# Minibinder design review: a NifU N-terminal domain-containing protein

The target is the NIF system FeS cluster assembly NifU N-terminal domain-containing protein from unclassified Acidobacteriota.

Target sequence: MFTQQLLDYFYNPRNAGELPSPAITTEATNPACGDILQLSVLVKDGMIEAVRFKAQGCVASVACGSILTEIAKGKTLAEAAQIKAEDLSNSLGGLPQHSRHAALLAIDALQTVIKSAQKTPRETP

Starting binder: SRRRREAIERRAREVASVLKEHFPNEPIETLVERQGKVFLETMVMEGDEEEDLELFKEALRRFLRQ

All structures and outcomes here are computed, not measured by experiment.

## The target's strands and the binder's second helix

The first candidate pairs R11V with V44I, which on this prediction would leave binding about the same. In the binder's first helix, Arg11 hydrogen-bonds to the backbone of target Ala55, whereas valine only grazes target Gly57. In the binder's loop, Ile44 trades target Gln56 for Ile36 and Gln38 and adds a backbone hydrogen bond with Ala55. Loss and gain may cancel, and neither change is kept.

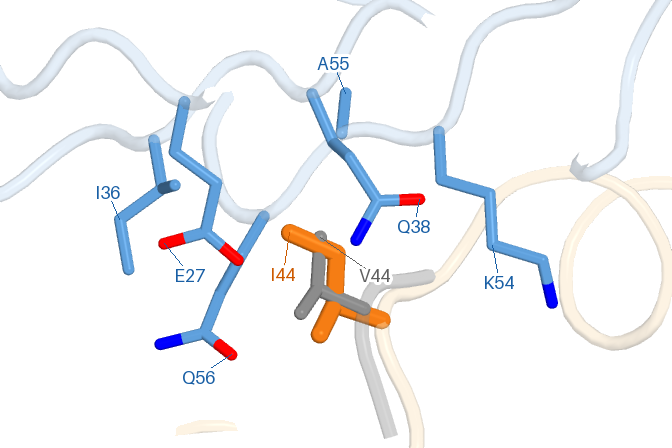
V44I near target Ile36, Gln38, Lys54 and Ala55, with the old side chain gray, the new one orange and target residues blue. In every panel, a dashed line is a polar contact in that particular model; the description keeps to bonds found in a majority of the models.

The E41V variant is predicted to associate far less readily than the starting design. Binder Glu41, in the second helix, only skims target Pro13, Ala16, Gly17, Phe53 and Lys54, yet valine leaves no reliable pose. Such light contacts do not explain the loss.

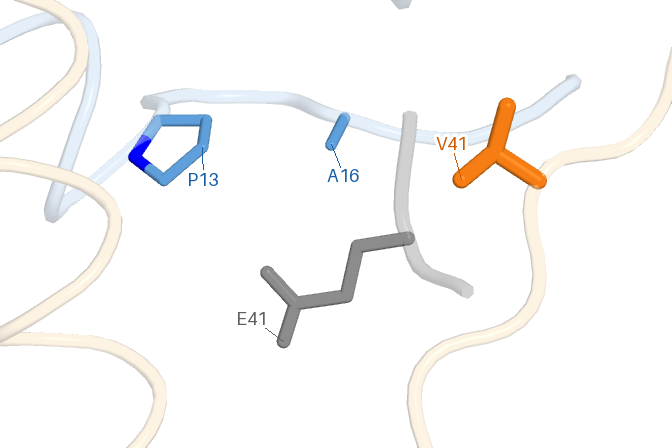
E41V laid onto the earlier pose, with target Pro13 and Ala16.

If you make E41P instead, predicted binding falls sharply. Again the complex cannot be placed with confidence. Proline lacks a backbone NH and may distort this part of the binder's helix.

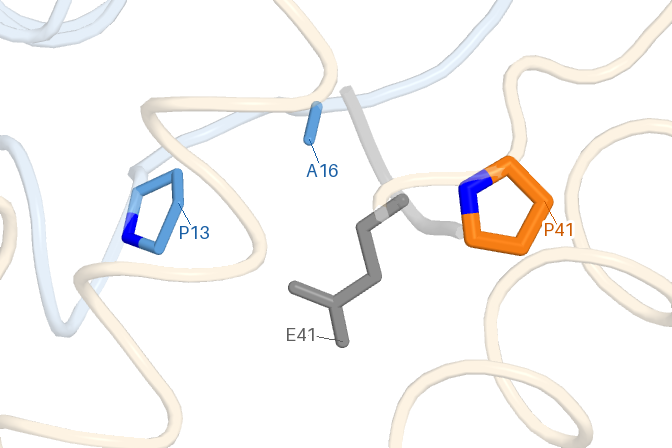
E41P laid onto the earlier pose, beside target Pro13 and Ala16.

In the model, the T42W variant seems to bind far less strongly. Binder Thr42 rests against target Pro13 and Phe53 and forms a backbone hydrogen bond with Ala55. Tryptophan merely brushes target Gln56, and binder Arg11 and Val44 lose their hold on target Ala55. The site probably has no room for the indole.

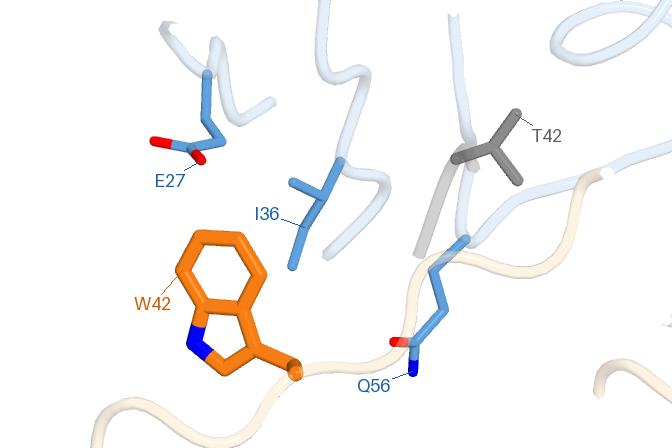
T42W with the old binder laid onto the new pose, showing target Glu27, Ile36 and Gln56.

## The target's N-terminus and Gln56

For E21L, predicted binding shows no clear movement. Binder Glu21, in the first helix, hardly reaches target Met1, and leucine finds no lasting contact. The position appears peripheral, and the starting design remains the best design so far.

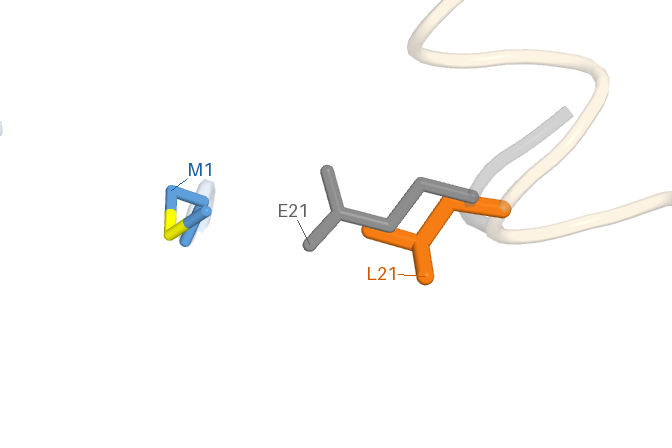
E21L and target Met1.

Assessed for binding, the M43Y variant is predicted to be far weaker. Binder Met43, in the loop after the second helix, lies against target Gln56, while tyrosine yields no dependable pose. Its polar tip may be unwelcome here.

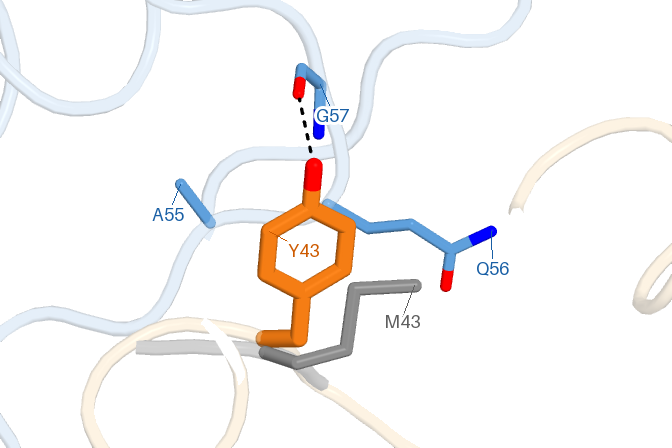
M43Y with target Ala55, Gln56 and Gly57.

On this prediction, M43K would make binding much weaker. Lysine is long and flexible like methionine, but the modelled pose becomes uncertain, suggesting that the binder's contact with target Gln56 suits a nonpolar side chain.

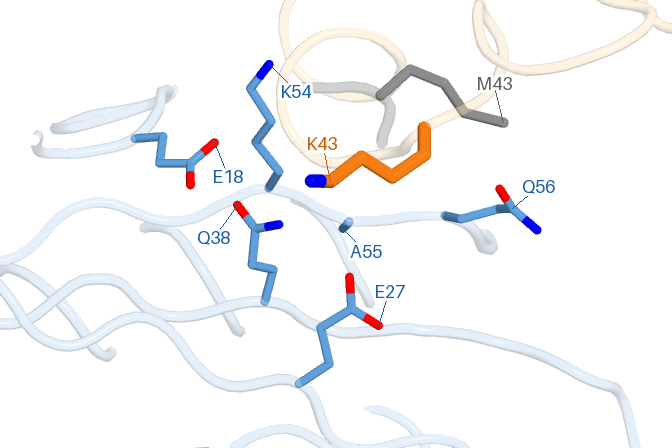
M43K laid onto the earlier pose, near target Lys54, Ala55 and Gln56.

## From target Tyr11 to Gln56

The V38I variant is predicted to associate more readily and becomes the best design so far. In the binder's second helix, Val38 contacts target Pro13, while isoleucine reaches Tyr11, plausibly covering more of that ring with its extra carbon. Binder Arg10 also gains a salt bridge with target Asp35.

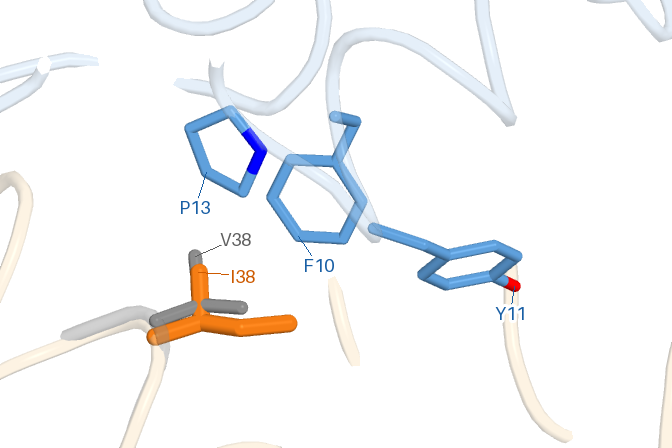
V38I with target Phe10, Tyr11 and Pro13.

If you add T42F, computed binding drops steeply. Binder Thr42 now nestles against target Pro13 and Val62, still bonded to the Ala55 backbone, and phenylalanine gives no trustworthy pose. As with tryptophan, crowding is the likely cause.

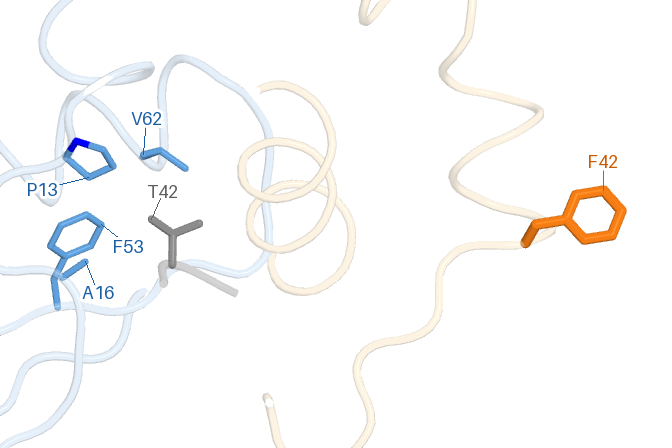
T42F laid onto the earlier pose, among target Pro13, Ala16, Phe53 and Val62.

The M43F variant seems, by prediction, to bind more strongly, and the change is carried forward. Binder Phe43 keeps methionine's packing against target Gln56 and adds a hydrogen bond to it through the backbone. Binder Leu40, Glu41 and Val44 gain backbone hydrogen bonds to target Lys54, although Val44 and Ala7 lose some packing. A flat, nonpolar ring may seat the loop better.

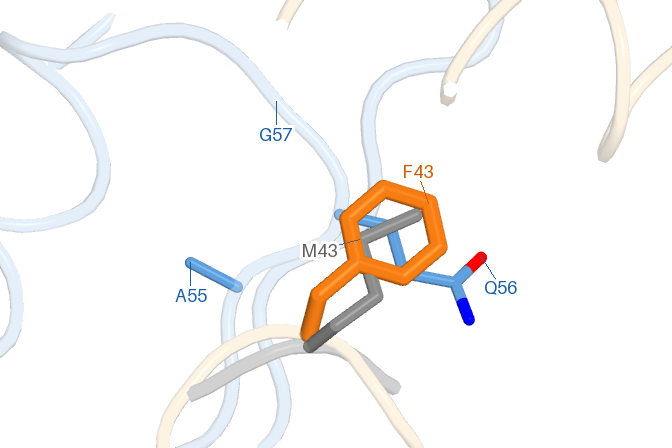
M43F beside target Ala55, Gln56 and Gly57.

For Q35F, the direction of predicted binding is upward, so it joins V38I and M43F. In the binder's second helix, Gln35 contacts only target Phe10, whereas phenylalanine covers Tyr11 too, a natural match for an aromatic patch. Binder Arg11 gains a hydrogen bond to the backbone of target Gly57, while binder Leu40, Glu41 and Phe43 lose their new ones.

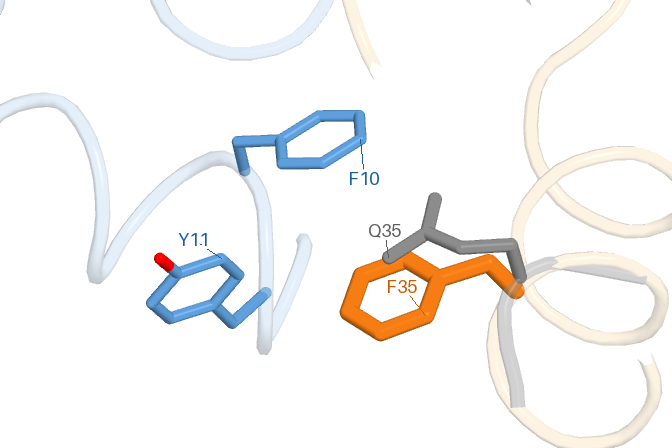
Q35F with target Phe10 and Tyr11.

Assessed against the best design so far, the F43Y variant is predicted to bind less strongly. Binder Tyr43 still packs against target Gln56 and even hydrogen-bonds to it. However, binder Arg11 loses target Gly57, and binder Thr42 loses target Val62. Accommodating the hydroxyl appears to cost more than the new bond returns.

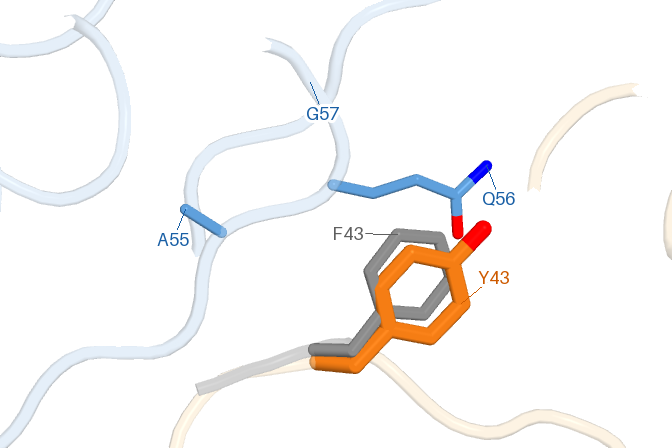
F43Y near target Ala55, Gln56 and Gly57.

## The target's helical face and its rim

On this prediction, V15L would weaken binding greatly. Binder Val15, in the first helix, sits against target Phe10, and leucine keeps that contact while adding Val59. The contacts do not account for the result, though a larger side chain may strain a close fit.

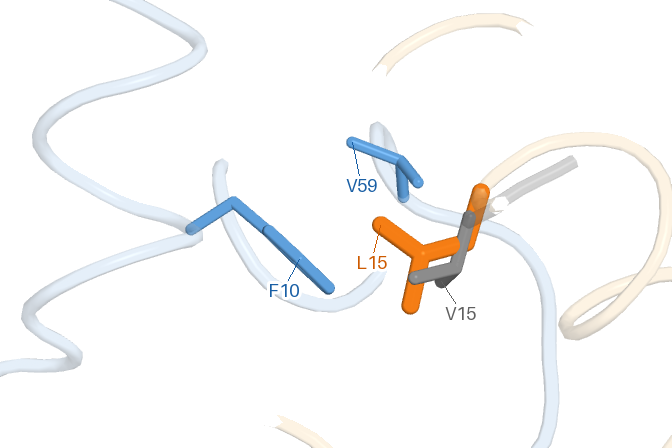
V15L with target Phe10 and Val59.

The F35Y variant is expected to associate far less readily than the best design so far. Binder Tyr35 covers the same target rings, Phe10 and Tyr11, and binder Leu19, Arg34 and Glu41 gain contacts. But binder Arg10 loses its salt bridge with target Asp35, and binder Glu14 and Thr42 lose target Phe2 and Val62, respectively. The added hydroxyl may disturb how the helices sit.

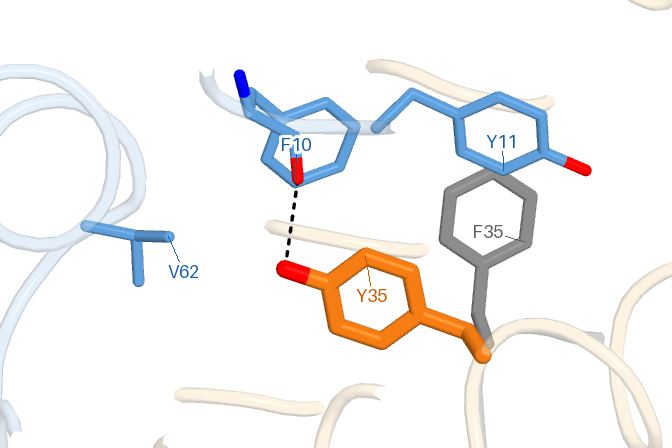
F35Y among target Phe10, Tyr11 and Val62.

If you make E41F, modelled binding goes far down. In place of glutamate's glancing contacts, binder Phe41 makes a backbone hydrogen bond with target Gly17, while binder Glu14 loses target Phe2. Taken with valine and proline, this suggests that nonpolar residues suit this rim position poorly.

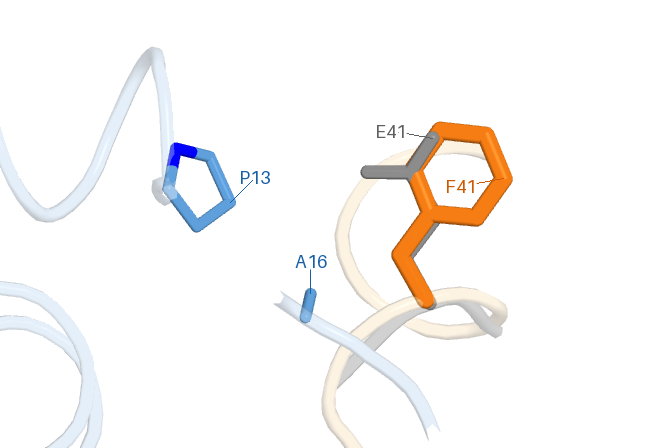
E41F near target Pro13 and Ala16.

With E14I and F43M together, the binder seems far weaker in the prediction. Binder Glu14, in the first helix, packs against target Phe2, Cys58 and Val59 and hydrogen-bonds to the Val59 backbone; isoleucine retains only Cys58. Binder Met43 still contacts target Gln56, but binder Arg11 loses target Gly57. Since F43M undoes an earlier gain, the loss cannot be assigned to E14I alone.

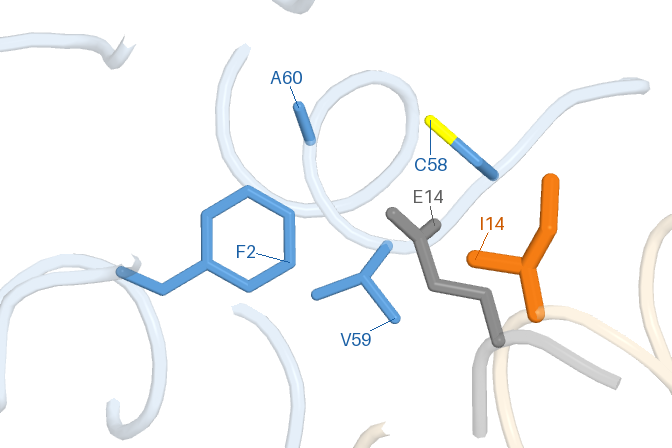
E14I with target Phe2, Cys58, Val59 and Ala60.

For T42D, predicted binding heads sharply downward. Threonine's fit against target Pro13 and Val62 gives way to an unresolved pose. Aspartate is small, so the likely problem is a charge in nonpolar surroundings.

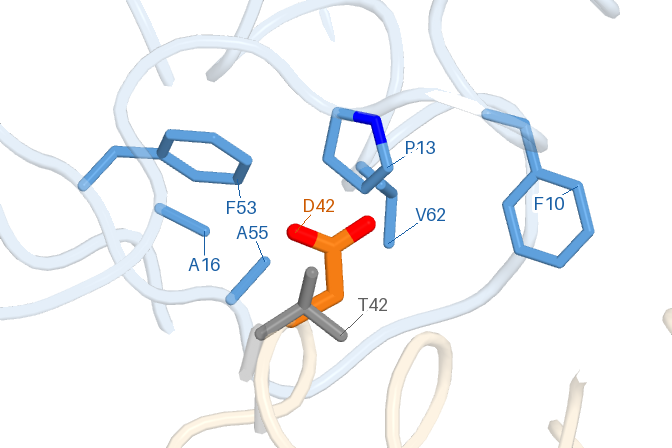
T42D laid onto the earlier pose, among target Phe10, Pro13, Phe53, Ala55 and Val62.

## The binder's first helix and the target's Gln56–Val59 stretch

The candidate combining R4Y and E41K is predicted to bind more strongly and becomes the best design so far. Binder Tyr4 packs against target Gln56, to which Arg4 was hydrogen-bonded, and binder Arg3 takes up that bond. Binder Val44 gains backbone hydrogen bonds with target Ala55 and Gln56, while binder Ala7 leaves Gln56. Like glutamate, binder Lys41 is long and charged and touches the target only lightly. Neither change is tested alone, so the credit belongs to the pair.

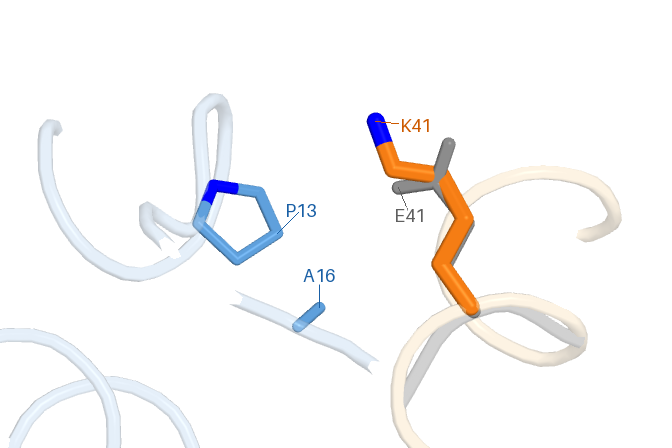
E41K beside target Pro13 and Ala16.

On this prediction, E14F would make binding far weaker. Binder Phe14 keeps only target Cys58, losing Phe2 and Val59, and cannot reproduce glutamate's hydrogen bond. The pose shifts: binder Val18 and Leu19 gain contact with target Tyr11, but binder Arg3 and Tyr4 leave target Gln56 and the Arg10 salt bridge breaks. Glutamate probably helps fix the helix in place.

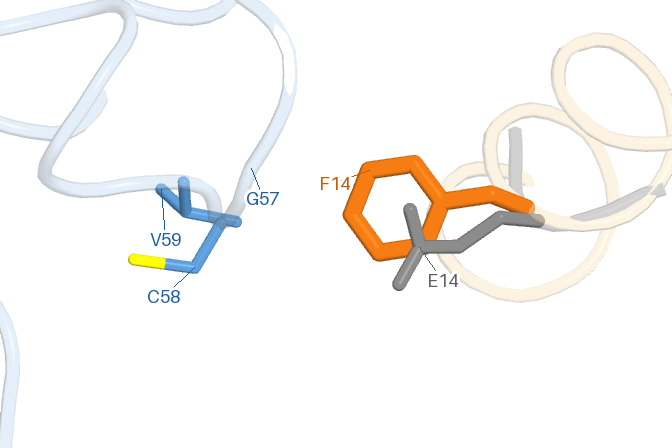
E14F with the old binder laid onto the new pose, showing target Gly57, Cys58 and Val59.

## The whole interface

The best design overall carries R4Y, Q35F, V38I, E41K and M43F. It is predicted to bind far better than the starting design, with a confidently modelled interface.

Final binder: SRRYREAIERRAREVASVLKEHFPNEPIETLVERFGKIFLKTFVMEGDEEEDLELFKEALRRFLRQ

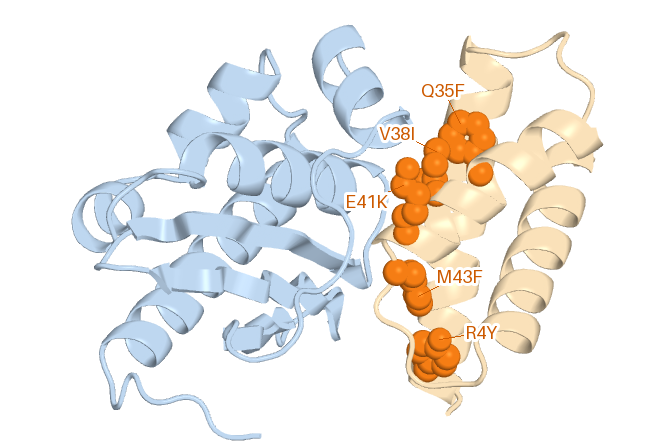
The final complex, with the target pale blue, the binder pale orange and side chains that differ from the start as orange spheres.

The predictions favor closely fitted nonpolar cover for target Phe10, Tyr11 and Pro13, supplied by binder Val15, Phe23, Phe35 and Ile38. Binder position 42 does best as threonine, compact and uncharged against target Pro13 and Val62, with its backbone bonded to Ala55. Around target Gln56, they favor phenylalanine at binder position 43, supported by Arg3, Tyr4, Val44 and Glu46.

The favored designs also keep polar anchors on the first helix: binder Arg10 to target Asp35, binder Arg11 to the backbone of target Ala55 and Gly57, and binder Glu14 to the backbone of target Val59. Binder position 41 appears to need a long, charged side chain.

On the binder, the predictions argue against leucine at 15, tyrosine at 35 or 43, lysine at 43, aromatics or aspartate at 42, and nonpolar replacements at 14 or 41.